The binder covers a patch of helices and loops on an RGS domain-containing protein from Parachela. The helices present a mix of nonpolar and charged side chains, and beside them lie a short loop of serine, isoleucine and leucine and a longer loop near the N-terminus.

Target sequence: MRKPGSAEMCMSAAYAAILNHLTVRSNPDPPRSSRGGNGTKLEPKAAPQDLELQPTAEDVRLWGESFDNVMATACGRKWFRDFLRCEYSEENILFWLACEDLKKETNPEIVEEKARIIYEDYISILSPKEVSLDSRVREMVNRNMVEPSRHTFDEAQLQIFTLMHRDSYPRFVNSQQYRNLVDKYLKNTAKLQSTNNSAGASTQQQQTQSSSSSNSQQRAGSTG

The starting design is an 84-residue minibinder that meets this surface mainly with its β-strands: MYRVSVWFHRLNERGELDLYLVIATLRRDADGEFRIVSAVAERNNRLAEITFDGNVLTIDGHRYRLHVRQRGDRLEASLEPLPN

Predicted complex (target, then binder):
Amino acid sequence: MRKPGSAEMCMSAAYAAILNHLTVRSNPDPPRSSRGGNGTKLEPKAAPQDLELQPTAEDVRLWGESFDNVMATACGRKWFRDFLRCEYSEENILFWLACEDLKKETNPEIVEEKARIIYEDYISILSPKEVSLDSRVREMVNRNMVEPSRHTFDEAQLQIFTLMHRDSYPRFVNSQQYRNLVDKYLKNTAKLQSTNNSAGASTQQQQTQSSSSSNSQQRAGSTG
Amino acid sequence: MYRVSVWFHRLNERGELDLYLVIATLRRDADGEFRIVSAVAERNNRLAEITFDGNVLTIDGHRYRLHVRQRGDRLEASLEPLPN
Repeated sequence: MRKPGSAEMCMSAAYAAILNHLTVRSNPDPPRSSRGGNGTKLEPKAAPQDLELQPTAEDVRLWGESFDNVMATACGRKWFRDFLRCEYSEENILFWLACEDLKKETNPEIVEEKARIIYEDYISILSPKEVSLDSRVREMVNRNMVEPSRHTFDEAQLQIFTLMHRDSYPRFVNSQQYRNLVDKYLKNTAKLQSTNNSAGASTQQQQTQSSSSSNSQQRAGSTG
Repeated sequence: MYRVSVWFHRLNERGELDLYLVIATLRRDADGEFRIVSAVAERNNRLAEITFDGNVLTIDGHRYRLHVRQRGDRLEASLEPLPN
């Protein structure tokens, strides 16, 4: 149990505490400070990531079953983050991930430093990446900042997870992005399984043929 | 241009600590000194009043001198309370 210097710095003046601390992000905060919505479409050819983070058919199926399955793997988080970027809410998953990283930190000085960075990036109203929190949760975070710990943001993190689960996840599974994943990875697997069974594959391909054969005949003949 | 942030707590009239976050944008001039170009402040997730003259900031009616020091490849900033 260690009392970092924060407590000593809470003097006021009536008892005002001076101090403190600072962090300078290195100059030019590069890329990320521009809105995620800004640079999105221009990198369609990031093929290397596609090759390393291609989901399996099971991954895609599981993502449709629950939000927990989406967030459980790096691949799920990558595709969900891409979706959030298109909706201009990428900060929600970035905040959540930063809080997960904070929980892994064991050095108290680095814990305090990371907590202040998380606050500046996601909690401060001065940040363009501020996440939306209830006032009660903000008050809890502010009190926790007197002596930051790995758990400083636990309630905020839960609220943001709940927000993504309630609002963003249903839109993700109903999105064109997710439908494209289903078409590419689940339909391909079903085709392979049908081919192995030999009989089923023929039947499914036949559905496509049936729609082409029935309509075109009738429209040609009507004079009348 | 450089950006520094300073955190402090101040006891309010109800005996509770208010959390202040101040973010200042600085320019380094030819003599190597840092000068404030702009500054914003928040108190408990609401905007706080802030003005500056030189490196003296007035935040919610209280005056502070900004000190900036380079430590390695990072800048450190602090606020020294001044009399009103």

All structures and outcomes here are computed rather than measured, so even the most plausible effect on binding remains a prediction.

In the first step, the Glu42Pro variant is predicted to lose much of the starting design's binding strength. Glu42, on the binder's third strand, lies against target Ser124 and Ile125, hydrogen-bonding to the serine and to the isoleucine backbone. With proline, the binder cannot be placed reliably. Proline has no polar side chain to make these bonds and may also distort the strand.

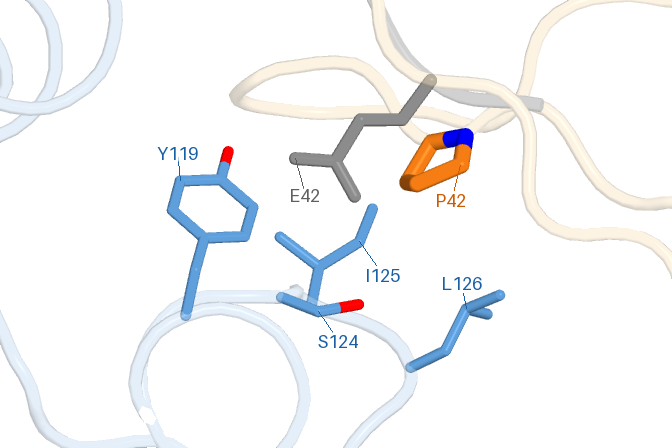
Glu42Pro, with the old side chain gray, the new one orange, and target Tyr119, Ser124, Ile125 and Leu126 blue. In every panel, a dashed line is a polar contact in that particular model; only those that persist from model to model count as bonds in the text.

Glu42Lys probably leaves the binder holding the target far less tightly, according to the prediction. No dependable arrangement of the complex emerges. Lysine is long and polar, but it donates hydrogen bonds where glutamate accepts them, which may make it a poor partner for the short loop.

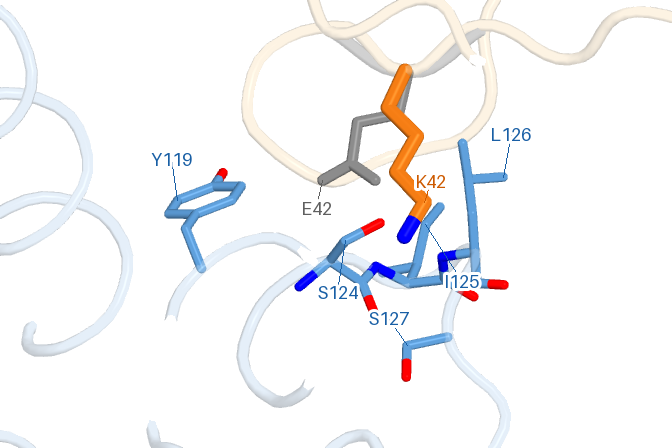
Glu42Lys, overlaid on the earlier complex beside target Tyr119 and Ser124 to Ser127.

With Tyr2His, affinity is expected to stay about where it is. Tyr2, on the first strand, rests against target Asn27, whereas histidine only grazes target Val24 as the binder shifts. The tyrosine contact seems to contribute little, and the starting design is retained.

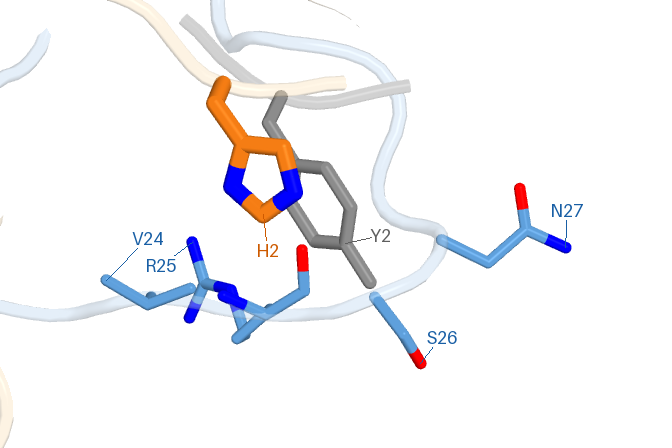
Tyr2His beside target Val24, Arg25, Ser26 and Asn27.

Next comes Leu21Tyr, whose predicted binding is far weaker than that of the best design so far. Leu21, on the second strand, sits against target Tyr119 and Glu120. Tyrosine keeps both neighbors and reaches Ser124, but the binder moves and its Arg74 loses a salt bridge to target Glu113. The larger ring may not fit without displacing other parts of the interface.

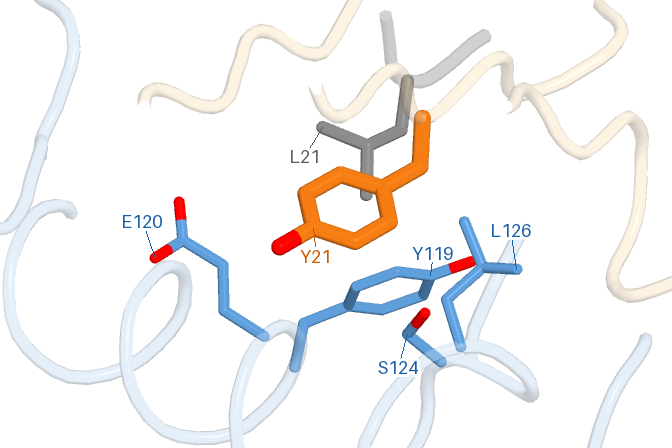
Leu21Tyr among target Tyr119, Glu120, Ser124 and Leu126.

After Ser5Arg, the modelled interface is much less stable. Ser5, on the first strand, hydrogen-bonds to target Glu120 and the backbone of Thr23. Arginine forms a salt bridge with Glu120 but gives up the backbone bond. As the binder shifts, its Asn45 trades hydrogen bonds to target Tyr119 and Asn142 for one to Arg138, and its Asn44 backbone bonds to Asn142. These gains apparently do not repay the disturbance, suggesting that the site suits a small side chain.

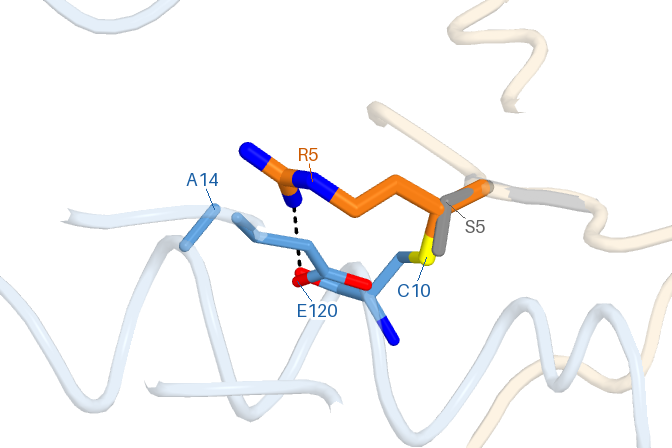
Ser5Arg with target Cys10, Ala14 and Glu120.

Carrying Ser78Asn, the computed complex appears about as stable as before. Ser78, on the seventh strand, only brushes target Asn20, and asparagine finds no lasting partner, so little seems to be at stake. Binder Arg3 also moves away from the like charge of target Arg25, with no net benefit. The starting design still stands.

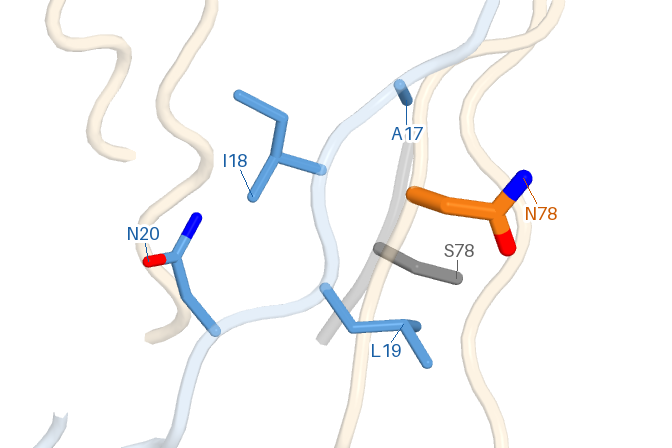
Ser78Asn near target Ala17, Ile18, Leu19 and Asn20.

The interaction made by the Glu42Phe variant is predicted to weaken sharply. The contacts with target Ser124 and Ile125 give way to an uncertain placement of the whole binder. Although the short loop is partly hydrophobic, a nonpolar ring seems unable to stand in for glutamate's hydrogen bonds.

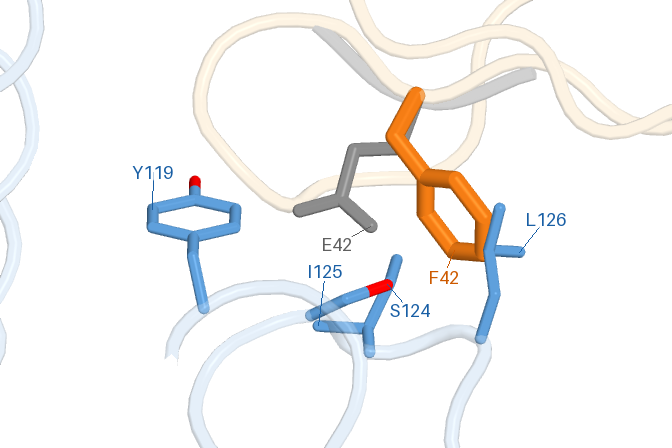
Glu42Phe, overlaid on the earlier complex with target Tyr119, Ser124, Ile125 and Leu126.

Trp7Lys is expected to leave the binder much more loosely attached. Trp7, on the first strand, lies against target Arg116, Tyr119, Glu120 and Met145 and hydrogen-bonds to Glu120. The lysine variant has no trustworthy docked position. Lost nonpolar surface and a positive charge close to Arg116 are both plausible causes.

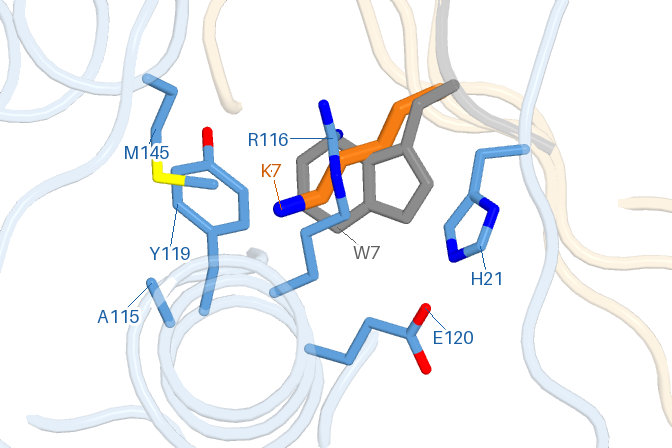
Trp7Lys, overlaid on the earlier complex among target Arg116, Tyr119, Glu120 and Met145.

With His9Phe, predicted affinity increases. His9, farther along the first strand, touches target Val146, while phenylalanine meets both Met145 and Val146 as the binder resettles. A wholly nonpolar ring probably suits these hydrophobic side chains better than a polar imidazole does. This variant becomes the best design so far, and Phe9 is carried forward.

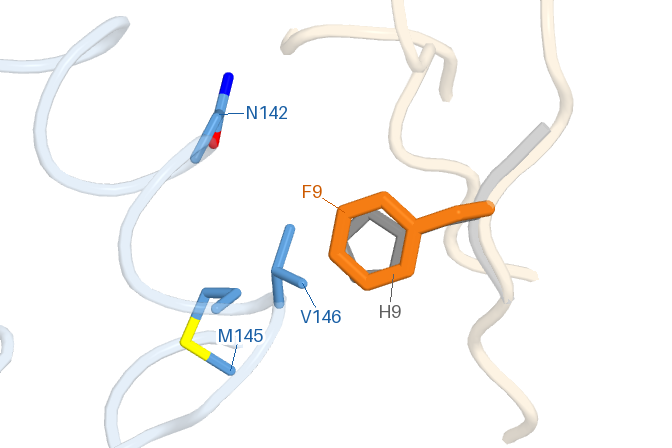
His9Phe beside target Asn142, Met145 and Val146.

On this background comes Leu47Tyr, whose computed binding is on par with that of the best design so far. Leu47, in a binder loop, leans on target Ile125, and tyrosine extends the contact to Leu126. The binder shifts, however, and its Leu75 backbone loses a hydrogen bond to target Ser26. Gain and loss may cancel, and leucine stays.

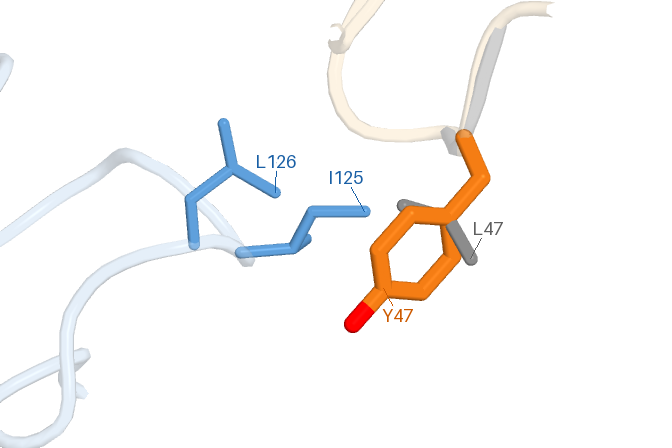
Leu47Tyr with target Ile125 and Leu126.

The interface after Glu42Arg is predicted to be far less stable. In the best design so far, Glu42 makes its hydrogen bonds to the short loop and also touches target Leu126; with arginine, no convincing complex forms. Proline, lysine, phenylalanine and arginine all lack a side chain that accepts hydrogen bonds as glutamate does, the simplest explanation for their shared outcome.

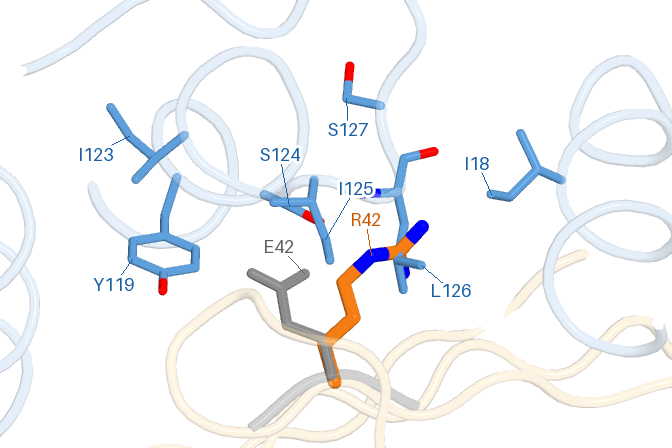
Glu42Arg, overlaid on the earlier complex near target Tyr119 and Ile123 to Ser127.

Carrying Ala48Met, the modelled complex appears as stable as the best design so far. Neither side chain at this loop position makes a persistent contact with the target, so the added bulk presumably goes unused. Binder Leu47 slips off target Ile125 at no evident cost, and the substitution is not kept.

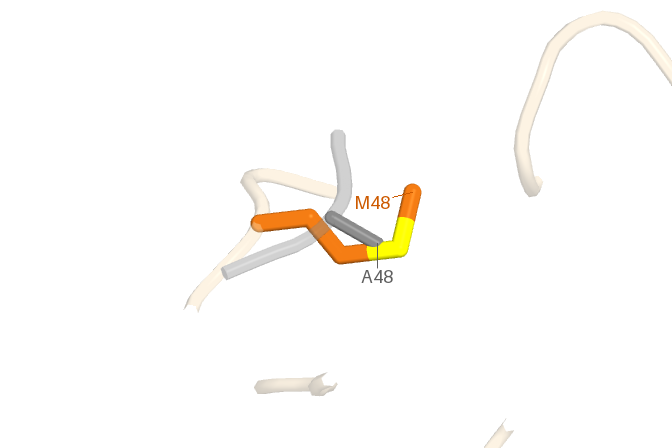
Ala48Met, with no target residue near enough to be drawn.

The Ile23Asn variant keeps roughly the same predicted binding strength. Ile23, on the second strand, rests against target Leu126, and asparagine does too, although binder Glu42 loses its own contact with that leucine. The position seems not to require a hydrophobic side chain, but with nothing gained, isoleucine remains.

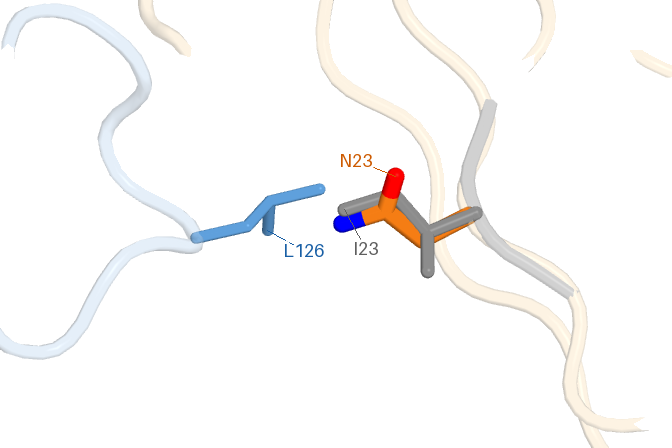
Ile23Asn next to target Leu126.

Ile23Arg is expected to leave the binder holding on about as tightly. Arginine preserves the contact with target Leu126 and adds hydrogen bonds to Ser124 and the Glu120 backbone, while binder Trp7 regains a bond to Glu120. The extra bonds bring no clear advantage, perhaps because polar groups must give up water to form them. The substitution is set aside.

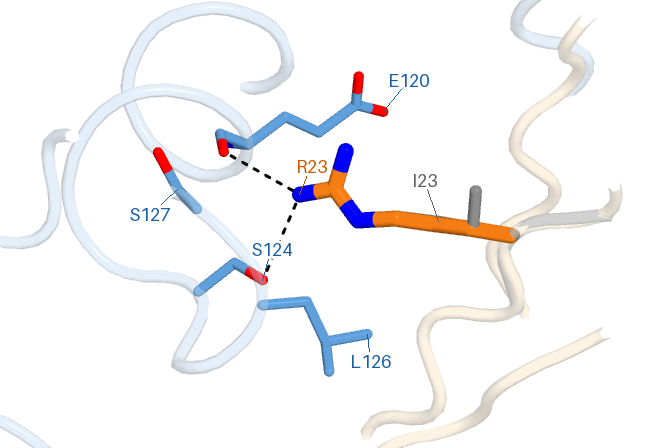
Ile23Arg with target Glu120, Ser124, Leu126 and Ser127.

With Trp7Met, affinity is predicted to rise. In the Phe9 design, Trp7 lies against target Arg116 and Met145 but no longer against Tyr119. Methionine keeps those contacts and reaches Tyr119 as the binder adjusts, though binder Leu75 loses its backbone bond to target Ser26. A flexible, uncharged chain may follow this surface better than a rigid indole, while the earlier lysine result suggests that flexibility alone is insufficient. Met7 joins Phe9 in the best design so far.

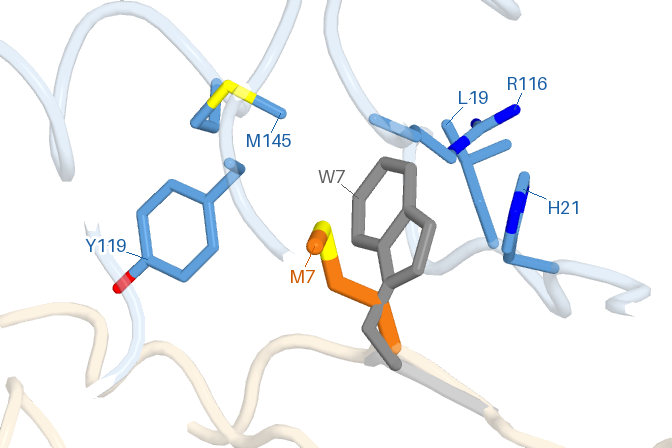
Trp7Met among target Leu19, His21, Arg116, Tyr119 and Met145.

The next step is Arg46Glu, and its computed binding matches that of the best design so far. Either residue in this binder loop only skims target Ile125, which probably explains why reversing the charge matters so little. Arginine is retained.

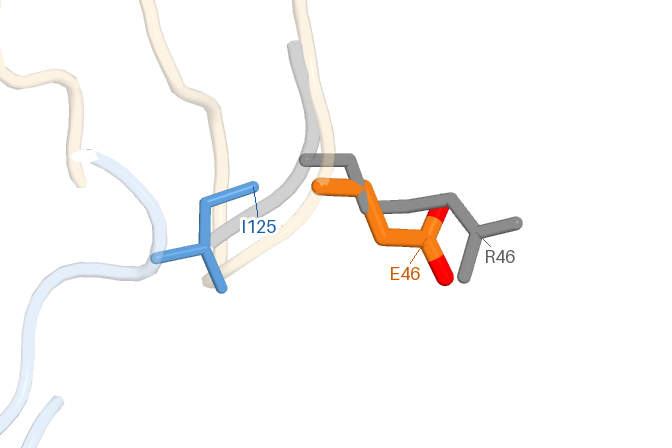
Arg46Glu near target Ile125.

The best design overall carries His9Phe and Trp7Met. It has a confidently modelled interface and is predicted to bind far better than the starting design.

Its sequence is: MYRVSVMFFRLNERGELDLYLVIATLRRDADGEFRIVSAVAERNNRLAEITFDGNVLTIDGHRYRLHVRQRGDRLEASLEPLPN

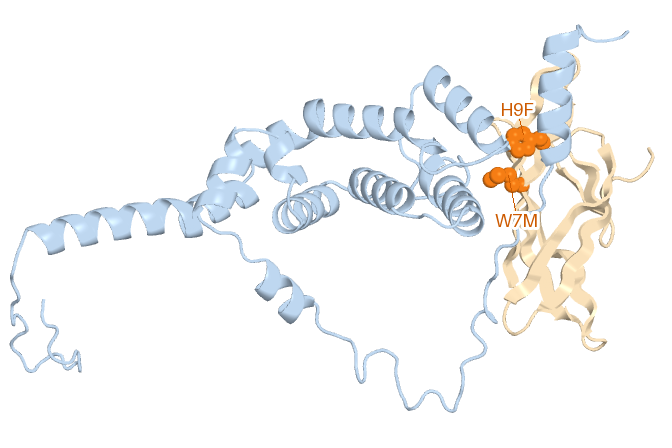
The whole final complex, with the target pale blue, the binder pale orange, and the substituted Met7 and Phe9 side chains as orange spheres.

Against this target, the predictions favor nonpolar side chains on the binder's first strand: methionine at position 7 against target Arg116, Tyr119 and Met145, and phenylalanine at position 9 against Met145 and Val146. They also favor glutamate at position 42 to hydrogen-bond with the target's Ser124–Ile125 segment, with a small serine at position 5 and leucine at position 21 facing target Glu120. Binder Leu19 and Asn45 both meet target Tyr119 and Asn142, although no substitution tests their importance.

Binder positions 2, 23, 46, 47, 48 and 78 tolerate the substitutions tried without benefiting from them. The predictions argue against replacing Glu42, putting lysine at position 7, or enlarging positions 5 and 21, even when the larger side chain makes a new contact.